# Tuning an antibody against a Francisellaceae DUF3568 protein

The target is a DUF3568 domain-containing protein from Francisellaceae.

Target sequence: MKLKKILTATLLATSALSLSSCWLVVAGAVGAGTVAYVDGKYSMNLDGSLNDVTNATLKAISENDNLVITKKNVAPTKTDIKGKTKVGSTDFYIEIREITKNASKVTIKFGTFGDQAMSATLMGQIQKNL

Starting antibody Fv, numbered sequentially along each chain: VH: EVQLVQSGAEVKKPGSSVKVSCKASGGSFSDSGISWVRQAPGQGLEWMGVIIPIFGATNYAQKFQGRVTITADESTSTAYMELSSLRSEDTAVYYCARDDDSGNTLAYWGQGTLVTVSS VL: NFMLTQPHSVSESPGKTVTISCTRSSGIIGSQNVQWYQQRPGSAPTTVIYENNKRPSGVPDRFSGSIDSSSNSASLTISGLKTEDEADYYCQSIDSARRSFVFGGGTKLTVL

Co-folded model of the target and the binder:
Amino acid sequence: MKLKKILTATLLATSALSLSSCWLVVAGAVGAGTVAYVDGKYSMNLDGSLNDVTNATLKAISENDNLVITKKNVAPTKTDIKGKTKVGSTDFYIEIREITKNASKVTIKFGTFGDQAMSATLMGQIQKNL
Amino acid sequence: EVQLVQSGAEVKKPGSSVKVSCKASGGSFSDSGISWVRQAPGQGLEWMGVIIPIFGATNYAQKFQGRVTITADESTSTAYMELSSLRSEDTAVYYCARDDDSGNTLAYWGQGTLVTVSS
Amino acid sequence: NFMLTQPHSVSESPGKTVTISCTRSSGIIGSQNVQWYQQRPGSAPTTVIYENNKRPSGVPDRFSGSIDSSSNSASLTISGLKTEDEADYYCQSIDSARRSFVFGGGTKLTVL
């Protein structure tokens, strides 16, 4: 069995965007809950079942007046949520994937290139709702 | 380009177990759901469960909970389904199938494996 | 769990149009995406409709899917029927609470 990876990415100060992707610094492990930020995608493993984390995520979105859900997809192994911001009409998506019965991976992306601050804020609200 | 190749037909006695393999090629194995679906002779399709190989996470249909075990070996890109305490009504063709990106659609199917349970 | 109920069989002549229904027993049909699979004798199923009404590459546009909220059903419509359309057809959706796939009972299409 492969070890669970803690995603670590080096901050890239290059024109990598012309090559299809932009890499930002990925924070290393600091106790529980390691953040990965790759290609504008903000990811974190959360302690909760797929359904519990899905419900916490929906609640976090409802608590944010700037976020509107446009599509929700529930599958056996994941939940996908798409939406827009009211201010700026920026597309966002959230993917929630089951790791174990009691652990799920959440990935958030705002806009074409990502928004780390908005993603971290939303992730923090999701965590509060678990 | 994605192919799923299953192990050959099996004849089993009641009370025994069967383990069917599903080797994947083309595309990523580790992060797509691999489901198992069976079809008894002249009957419809019945979903048994799914695995996500990279995590080993599984979800089983309630009917099969306790009798089915789905596993995966990333080094060989092979998923397995083991069904225990076999009965004659377990006689069926067993398919493996890979999800699409949404996880809602079984996009790629193996050729099927006939398992016959008889005395 | 909910059930998806399909007619056992349907038949129609070449060149005509057939519609196969898929009725959900409880909950709302449109709350989860509906897929349709074609299975020819001796073969594995293949997808002909996904996400209610989308066609995979290579599936002719004479195959279409729809949702009818009033009857709580999905439909597969095949226009311009050809003899090669003779097969078994299955609808499929998701039980979101149980995180499981649900198949309809299947419909045998005969092209006379």
């Amino acid at each position: 069995m492969k070890l669970k990876k803690i995603l670590t990415a080096t901050l890239l100060a290059t024109s990598a965007l012309s090559l299809s992707s932009c890499w930002l610094v990925v924070a290393g492990a600091v106790g529980a809950g390691t953040v990965a930020y790759v290609d504008g995608k903000y990811s974190m493993n959360l302690d909760g079942s797929l359904n519990d984390v899905t419900n916490a995520t929906l609640k976090a979105i409802s608590e944010n007046d700037n976020l509107v859900i446009t599509k929700k997809n529930v599958a056996p192994t994941k939940t996908d949520i798409k939406g827009k911001t009211k201010v700026g009409s920026t597309d966002f998506y959230i993917e929630i994937r089951e790791i174990t019965k009691n652990a799920s991976k959440v990935t958030i992306k705002f806009g074409t290139f990502g928004d780390q601050a908005m993603s971290a804020t939303l992730m923090g609200q999701i965590q509060k709702n678990l | 380009e994605v192919q799923l190749v299953q192990s050959g037909a099996e004849v089993k006695k009641p009370g025994s177990s069967v383990k069917v393999s599903c080797k994947a090629s083309g595309g990523s194995f580790s992060d797509s759901g691999i489901s198992w679906v069976r079809q008894a002779p002249g009957q419809g399709l019945e979903w048994m469960g799914v695995i996500i190989p990279i995590f080993g996470a599984t979800n089983y249909a309630q009917k099969f909970q306790g009798r089915v075990t789905i596993t995966a070996d990333e080094s060989t890109s092979t998923a397995y389904m083991e069904l225990s305490s076999l009965r004659s009504e377990d006689t069926a063709v067993y398919y493996c199938a890979r999800d699409d990106d949404s996880g809602n659609t079984l996009a790629y199917w193996g050729q099927g494996t006939l398992v016959t349970v008889s005395s | 769990n909910f059930m998806l109920t399909q007619p056992h069989s349907v038949s129609e002549s070449p060149g005509k149009t057939v519609t196969i229904s898929c009725t959900r027993s409880s909950g709302i049909i449109g709350s989860q995406n509906v897929q349709w699979y074609q299975q020819r004798p001796g073969s594995a199923p293949t997808t002909v409709i996904y996400e209610n009404n989308k066609r995979p590459s290579g599936v002719p546009d004479r195959f279409s899917g729809s949702i009818d909220s009033s009857s709580n059903s999905a439909s597969l419509t095949i226009s311009g029927l050809k003899t090669e359309d003779e097969a078994d057809y299955y609808c499929q959706s998701i039980d979101s609470a149980r995180r499981s796939f649900v198949f309809g009972g299947g419909t045998k299409l005969t092209v006379l």

Every structure and change in binding described here is a computed prediction, and none has been measured.

## Trial 1: light-chain p.Ile28Asp

Light-chain Ile28, in CDR-L1, has no lasting contact with the target. Replacing it with aspartate is predicted to be tolerated but brings no gain, so the starting design remains the incumbent, the best so far.

Asp28 does not engage the target either, which probably explains why trading a hydrophobic side chain for a charge matters so little. Among the shifts elsewhere, the backbone of heavy-chain Thr58 gains a hydrogen bond to target Lys101.

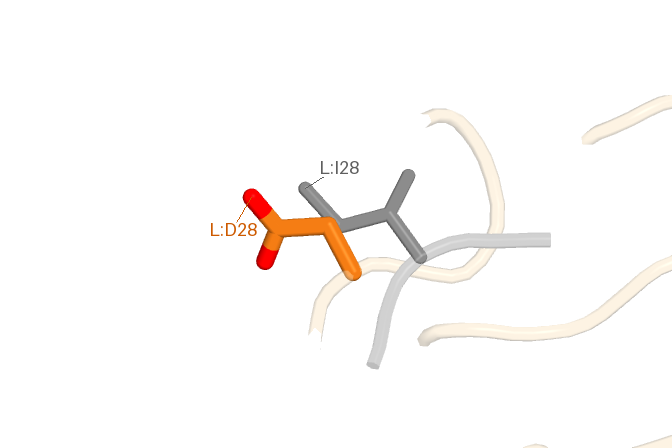
Light-chain p.Ile28Asp, with the old side chain gray and the new one orange; target residues, blue in other close-ups, are too distant to appear. Each close-up shows one of several predicted models, with close polar atoms joined by dashes; some don't hold up in repeat predictions, and the text doesn't count them.

## Trial 2: heavy-chain p.Phe55Tyr

Heavy-chain Phe55, in CDR-H2, rests against Ile99 on a target strand. Adding a hydroxyl to its ring is predicted to be advantageous, and this variant becomes the incumbent.

Tyr55 keeps the Ile99 contact, and the bond from heavy-chain Thr58 to target Lys101 appears again. That bond brought no gain in trial 1, so the contacts do not fully explain the result. A ring with a polar tip may suit a partly exposed site.

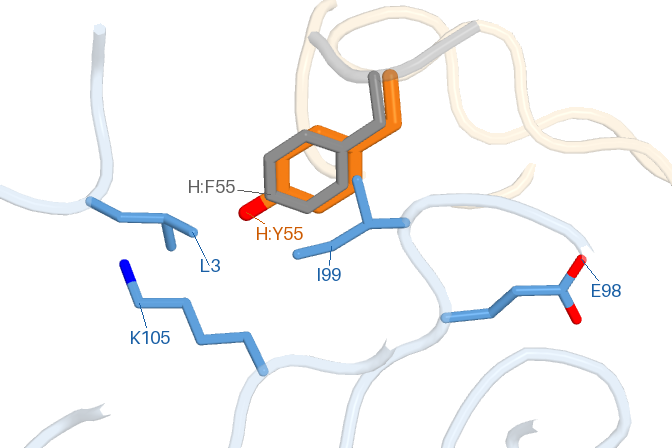
Heavy-chain p.Phe55Tyr with target Leu3, Glu98, Ile99 and Lys105.

## Trial 3: heavy-chain p.Asp101Glu

In CDR-H3, heavy-chain Asp101 makes a backbone hydrogen bond to target Lys78. The longer glutamate leaves predicted binding about the same, and the incumbent stays.

Glu101 makes the same bond. Because it comes from the backbone, side-chain length probably matters little.

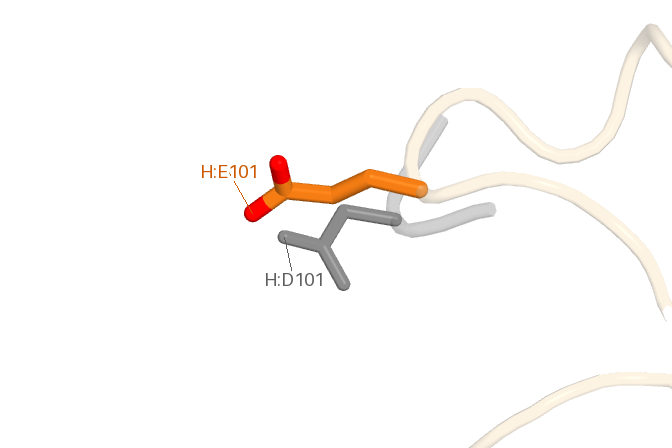
Heavy-chain p.Asp101Glu, with no target residue near enough to draw.

## Trial 4: heavy-chain p.Ser28Trp + heavy-chain p.Asn104Val + light-chain p.Arg99Val

Heavy-chain Ser28 (CDR-H1) has no stable target contact, while heavy-chain Asn104 (CDR-H3) hydrogen-bonds to target Asn73. Light-chain Arg99 (CDR-L3) lies against target Leu50, Val74 and Pro76, and hydrogen-bonds to Asn51, Thr54, Thr79 and the backbone of Ala75 and Lys78. The combination is predicted to be severely damaging and is dropped.

The variant cannot be placed reliably on the target, so its contacts are unknown. Losing the arginine's polar network is a plausible cause, although the other replacements may contribute.

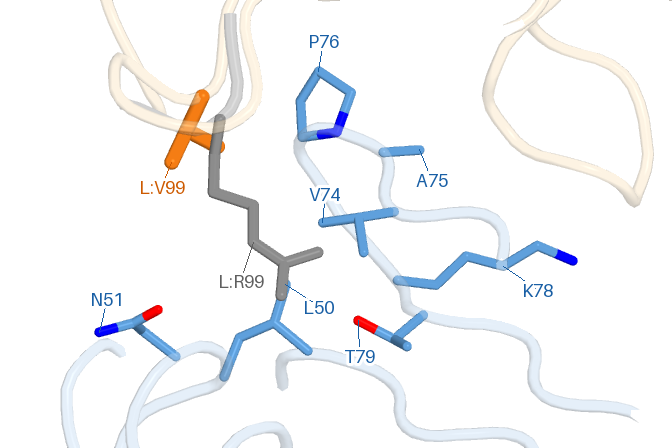
Light-chain p.Arg99Val with target Leu50, Asn51, Val74, Ala75, Pro76, Lys78 and Thr79.

## Trial 5: heavy-chain p.Tyr55Glu + p.Asn59Gln + p.Gly103Ile

On the heavy chain, Tyr55 contacts target Ile99, Asn59 (CDR-H2) grazes target Pro76 and Lys101, and Gly103 (CDR-H3) brushes target Ala75, Pro76 and Lys78. This variant is expected to be a far weaker binder, so the incumbent holds.

No dependable binding geometry emerges. Glutamate puts a charge beside a hydrophobic residue, and isoleucine may crowd a spot where glycine fits, but these effects cannot be separated.

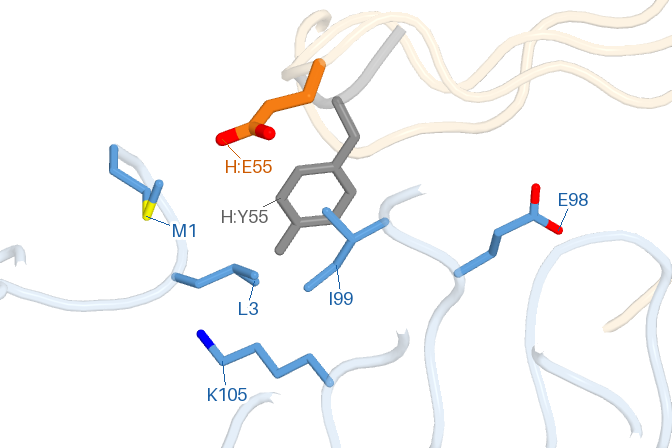
Heavy-chain p.Tyr55Glu, overlaid on the earlier design's pose, with target Met1, Leu3, Glu98, Ile99 and Lys105.

## Trial 6: heavy-chain p.Asp101Glu + light-chain p.Asn33Asp + light-chain p.Ile94Val

Heavy-chain Asp101 bonds through its backbone to target Lys78. Light-chain Asn33 (CDR-L1) just reaches target Asn73, and light-chain Ile94 (CDR-L3) sits against target Pro76. Together the replacements are predicted to be advantageous, and all three enter the incumbent.

Glu101 keeps its bond, Asp33 forms a salt bridge with target Lys71, and the smaller Val94 only skims target Val74 to Pro76. Heavy-chain Trp47 now meets Pro76, while heavy-chain Asn59 and light-chain Gln32 hydrogen-bond to the target backbone at Pro76 and Val74, respectively. Heavy-chain Val50 eases away from target Thr77, and light-chain Ala97 loses a bond to target Asn51.

Since Glu101 alone was neutral, the light-chain pair probably matters more, though neither replacement can take individual credit.

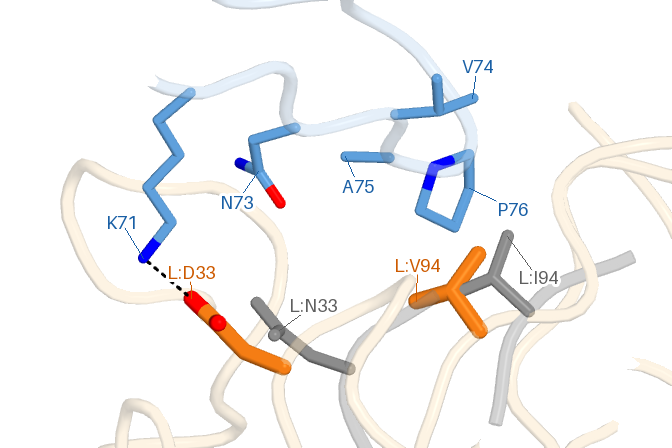
Light-chain p.Ile94Val + p.Asn33Asp with target Lys71, Asn73, Val74, Ala75 and Pro76.

## Trial 7: heavy-chain p.Asn59Val + heavy-chain p.Gly103Leu + light-chain p.Arg99Ser

Heavy-chain Asn59 now bonds to the backbone of target Pro76, heavy-chain Gly103 lightly touches the same region, and light-chain Arg99 bridges it to the target helix carrying Asn51 and Thr54. Predicted binding is far weaker with these replacements, and none is kept.

The modelled complex is too uncertain to read. Valine cannot make asparagine's side-chain hydrogen bond, leucine needs more room than glycine, and serine lacks arginine's reach. Any of these could contribute.

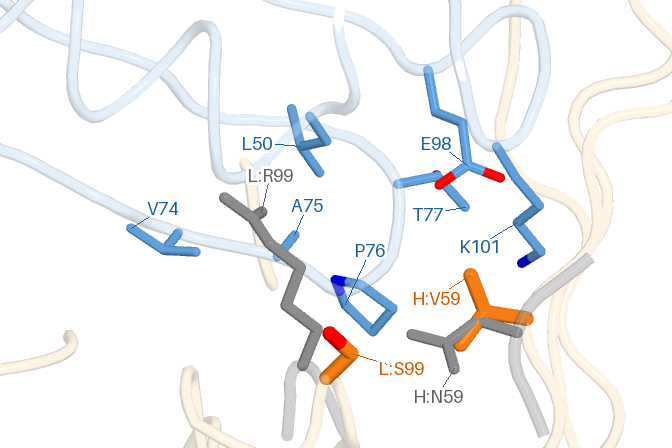
Light-chain p.Arg99Ser + heavy-chain p.Asn59Val with target Leu50, Val74 to Thr77, Glu98 and Lys101.

## Trial 8: light-chain p.Phe101Arg

The ring of light-chain Phe101, in CDR-L3, leans on target Pro76. Arginine here is predicted to be damaging, and phenylalanine stays.

Arg101 still contacts Pro76, and heavy-chain Val50 returns to target Thr77, but heavy-chain Asn59 loses its bond to the proline's backbone. Aromatic rings pair well with proline, and a flexible, charged side chain is probably a poor substitute.

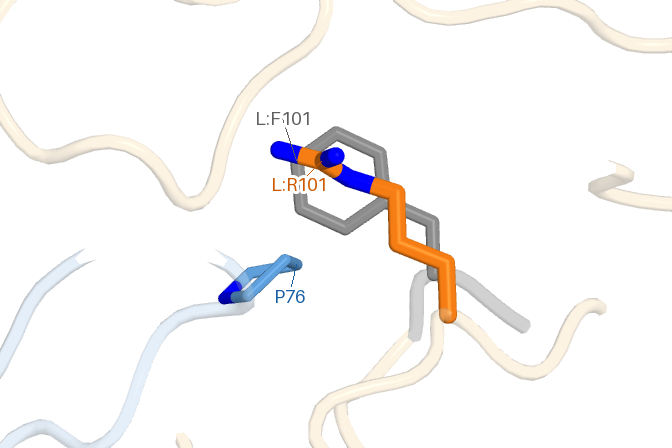
Light-chain p.Phe101Arg beside target Pro76.

## Trial 9: heavy-chain p.Tyr55Met

Methionine takes the place of heavy-chain Tyr55, which lies against target Ile99. The result is expected to be a weaker binder and is set aside.

Met55 touches both Ile99 and Thr100 of the target, and some packing is gained elsewhere, while the bond from heavy-chain Asn59 to target Pro76 disappears. Touching more residues need not help: a rigid, flat ring may fit this surface better than a flexible chain.

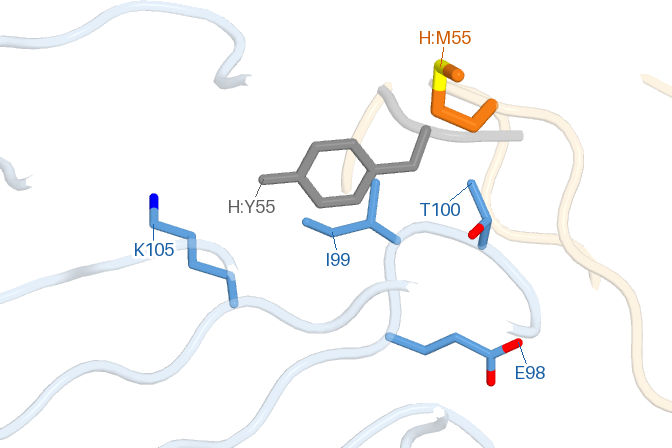
Heavy-chain p.Tyr55Met with target Glu98, Ile99, Thr100 and Lys105.

## Trial 10: heavy-chain p.Asn104Thr

Heavy-chain Asn104 hydrogen-bonds to Asn73 on a target strand. Threonine is predicted to be tolerated, without displacing the incumbent.

Thr104 nestles against Asn73 instead, and light-chain Asp33 gains a backbone hydrogen bond to that same target residue. The gains and losses may roughly cancel.

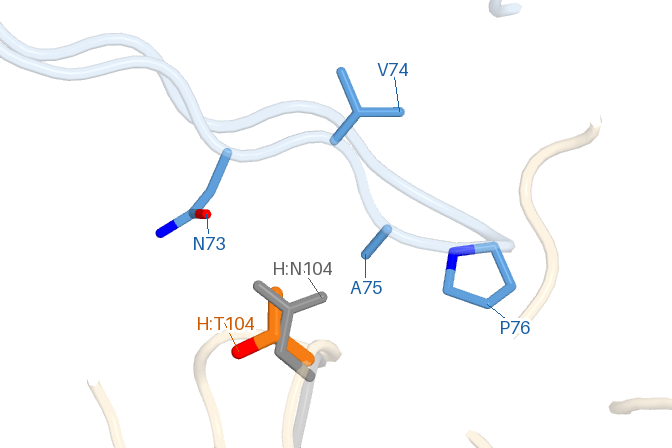
Heavy-chain p.Asn104Thr with target Asn73, Val74, Ala75 and Pro76.

## Trial 11: heavy-chain p.Val50Leu

In the incumbent, heavy-chain Val50 (CDR-H2) makes only glancing contact with the target loop at Pro76 and Thr77. The leucine variant is expected to be a stronger binder and becomes the incumbent.

Leu50 settles against Thr77, suggesting that its extra carbon fills a gap. Light-chain Val94 closes on target Pro76, and light-chain Ala97 regains its bond to target Asn51. These gains apparently outweigh lost contacts, including those of heavy-chain Trp47 and Asn59 with Pro76.

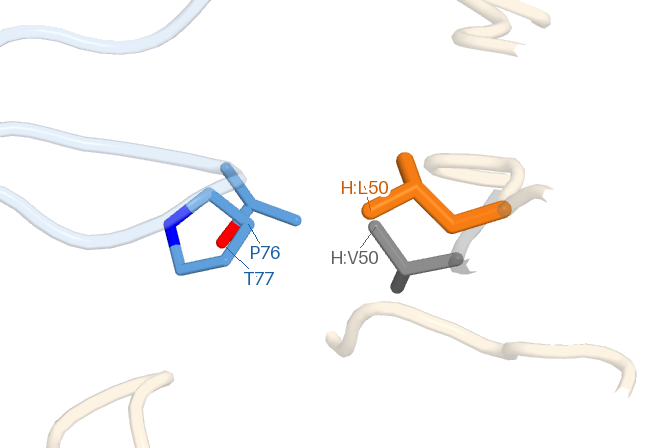
Heavy-chain p.Val50Leu with target Pro76 and Thr77.

## Trial 12: light-chain p.Arg99Met

Light-chain Arg99, which lies along target Leu50 and Pro76 and hydrogen-bonds to the surrounding residues, is now replaced on its own. Methionine is predicted to be severely damaging, so arginine is retained.

Met99 preserves the Leu50 and Pro76 contacts but none of the hydrogen bonds. Light-chain Gln32 and Ala97 also lose their bonds to the target. Arginine's value therefore seems to lie largely in its hydrogen-donating guanidinium tip.

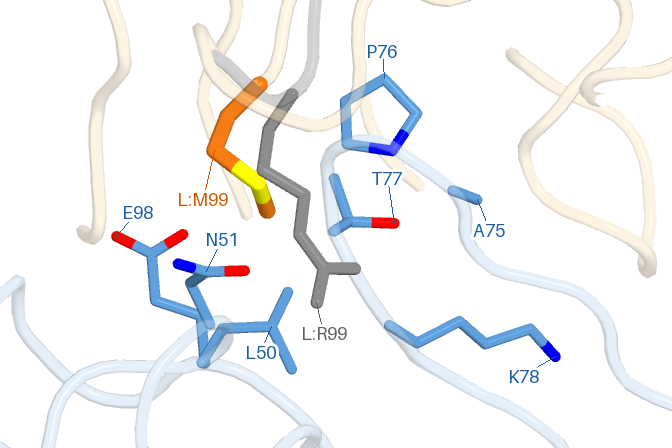
Light-chain p.Arg99Met with target Leu50, Asn51, Ala75 to Lys78, and Glu98.

## Trial 13: heavy-chain p.Tyr55Leu + light-chain p.Glu51Ser + light-chain p.Val94Ile

Heavy-chain Tyr55 contacts target Ile99, light-chain Glu51 (CDR-L2) grazes target Lys71, and light-chain Val94 meets target Pro76. A far weaker binder is expected from this combination, leaving the incumbent in place.

Leu55 and Ile94 keep those partners, while Ser51 loses touch with the target. Light-chain Asp33 recovers its salt bridge to Lys71, which had lapsed in the incumbent, but heavy-chain Asp31 and Asn104 lose contacts with target Arg97 and Ala75, respectively. Removing the ring, or an acid near Lys71, could be responsible; the contacts do not settle it.

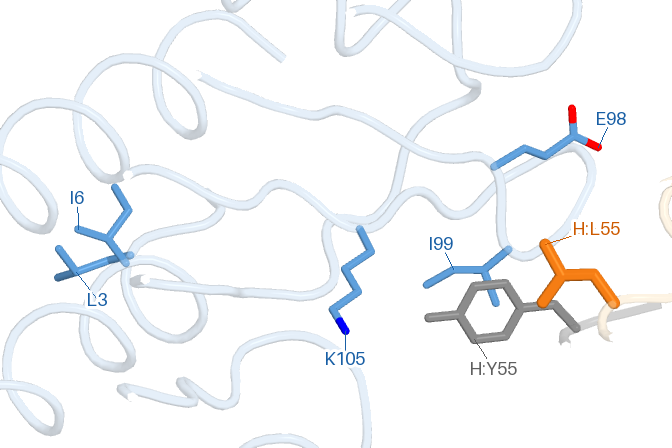
Heavy-chain p.Tyr55Leu with target Leu3, Ile6, Glu98, Ile99 and Lys105.

## Trial 14: heavy-chain p.Asp99Gly

Heavy-chain Asp99, in CDR-H3, only brushes target Thr77. Its replacement by glycine is predicted to be highly damaging and is not kept.

Gly99 has no persistent target contact, and nothing is lost elsewhere, so the contacts do not explain the drop. Aspartate may support the shape of CDR-H3, which glycine could loosen.

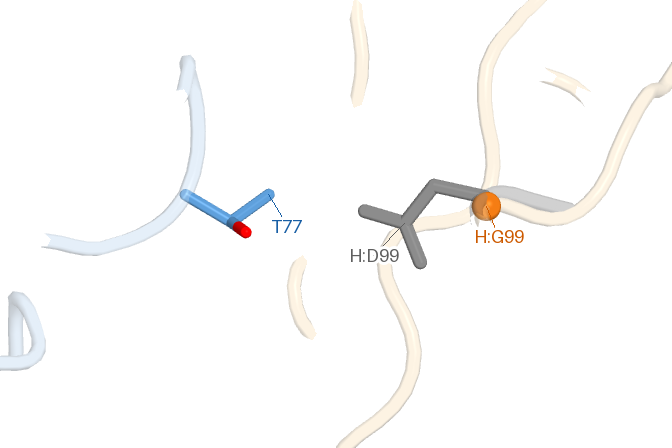
Heavy-chain p.Asp99Gly beside target Thr77.

## Trial 15: light-chain p.Arg99Pro

Proline replaces light-chain Arg99, the hydrogen-bond partner of target Asn51, Thr54, Thr79, Ala75 and Lys78. The variant is expected to be a much weaker binder, and the incumbent stands.

Pro99 retains only the contact with target Pro76, and light-chain Gln32 and Ala97 again lose their bonds. As with methionine, the missing polar network is the likely cause, perhaps compounded by proline's backbone constraints.

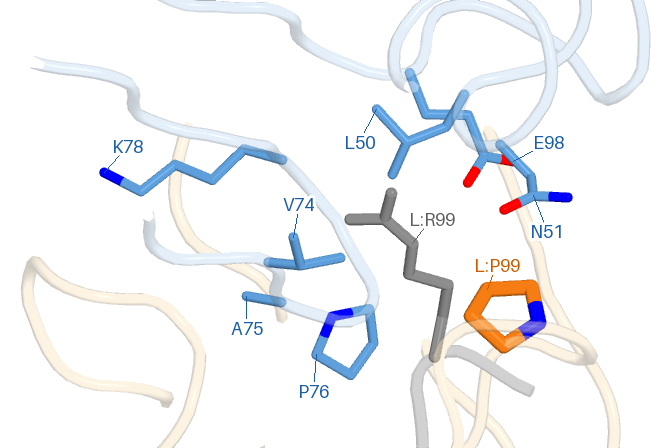
Light-chain p.Arg99Pro with target Leu50, Asn51, Val74 to Pro76, Lys78 and Glu98.

## The final design

The overall best comes from trial 11 and carries heavy-chain p.Val50Leu + p.Phe55Tyr + p.Asp101Glu and light-chain p.Asn33Asp + p.Ile94Val. It is expected to be a far stronger binder than the start, with moderate confidence in its modelled interface.

Final sequence: VH: EVQLVQSGAEVKKPGSSVKVSCKASGGSFSDSGISWVRQAPGQGLEWMGLIIPIYGATNYAQKFQGRVTITADESTSTAYMELSSLRSEDTAVYYCARDDESGNTLAYWGQGTLVTVSS VL: NFMLTQPHSVSESPGKTVTISCTRSSGIIGSQDVQWYQQRPGSAPTTVIYENNKRPSGVPDRFSGSIDSSSNSASLTISGLKTEDEADYYCQSVDSARRSFVFGGGTKLTVL

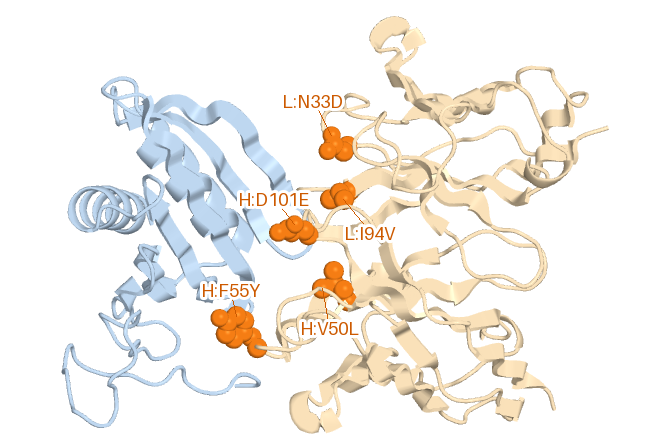
The final complex, with the target pale blue, the binder pale orange and side chains that differ from the start as orange spheres.

## What this target wants from a binder

The predictions favor a binder that surrounds the target loop at Pro76 and Thr77. Light-chain Arg99 ties this region to the neighboring helix through hydrogen bonds. Around the loop, the favored side chains are nonpolar: aromatic light-chain Phe101 against Pro76, and heavy-chain Leu50 reaching Thr77. Against target Ile99, heavy-chain position 55 does best with an aromatic ring, preferably tyrosine.

Light-chain Asp33 and Val94 are favored only as part of a combination, and the salt bridge from Asp33 to target Lys71 is absent from the final model. There is some latitude at light-chain position 28 and heavy-chain positions 101 and 104.

The predictions argue against removing the polar tip of light-chain Arg99, exchanging either aromatic ring for a flexible chain, or reducing heavy-chain Asp99 to glycine, however little it appears to touch the target.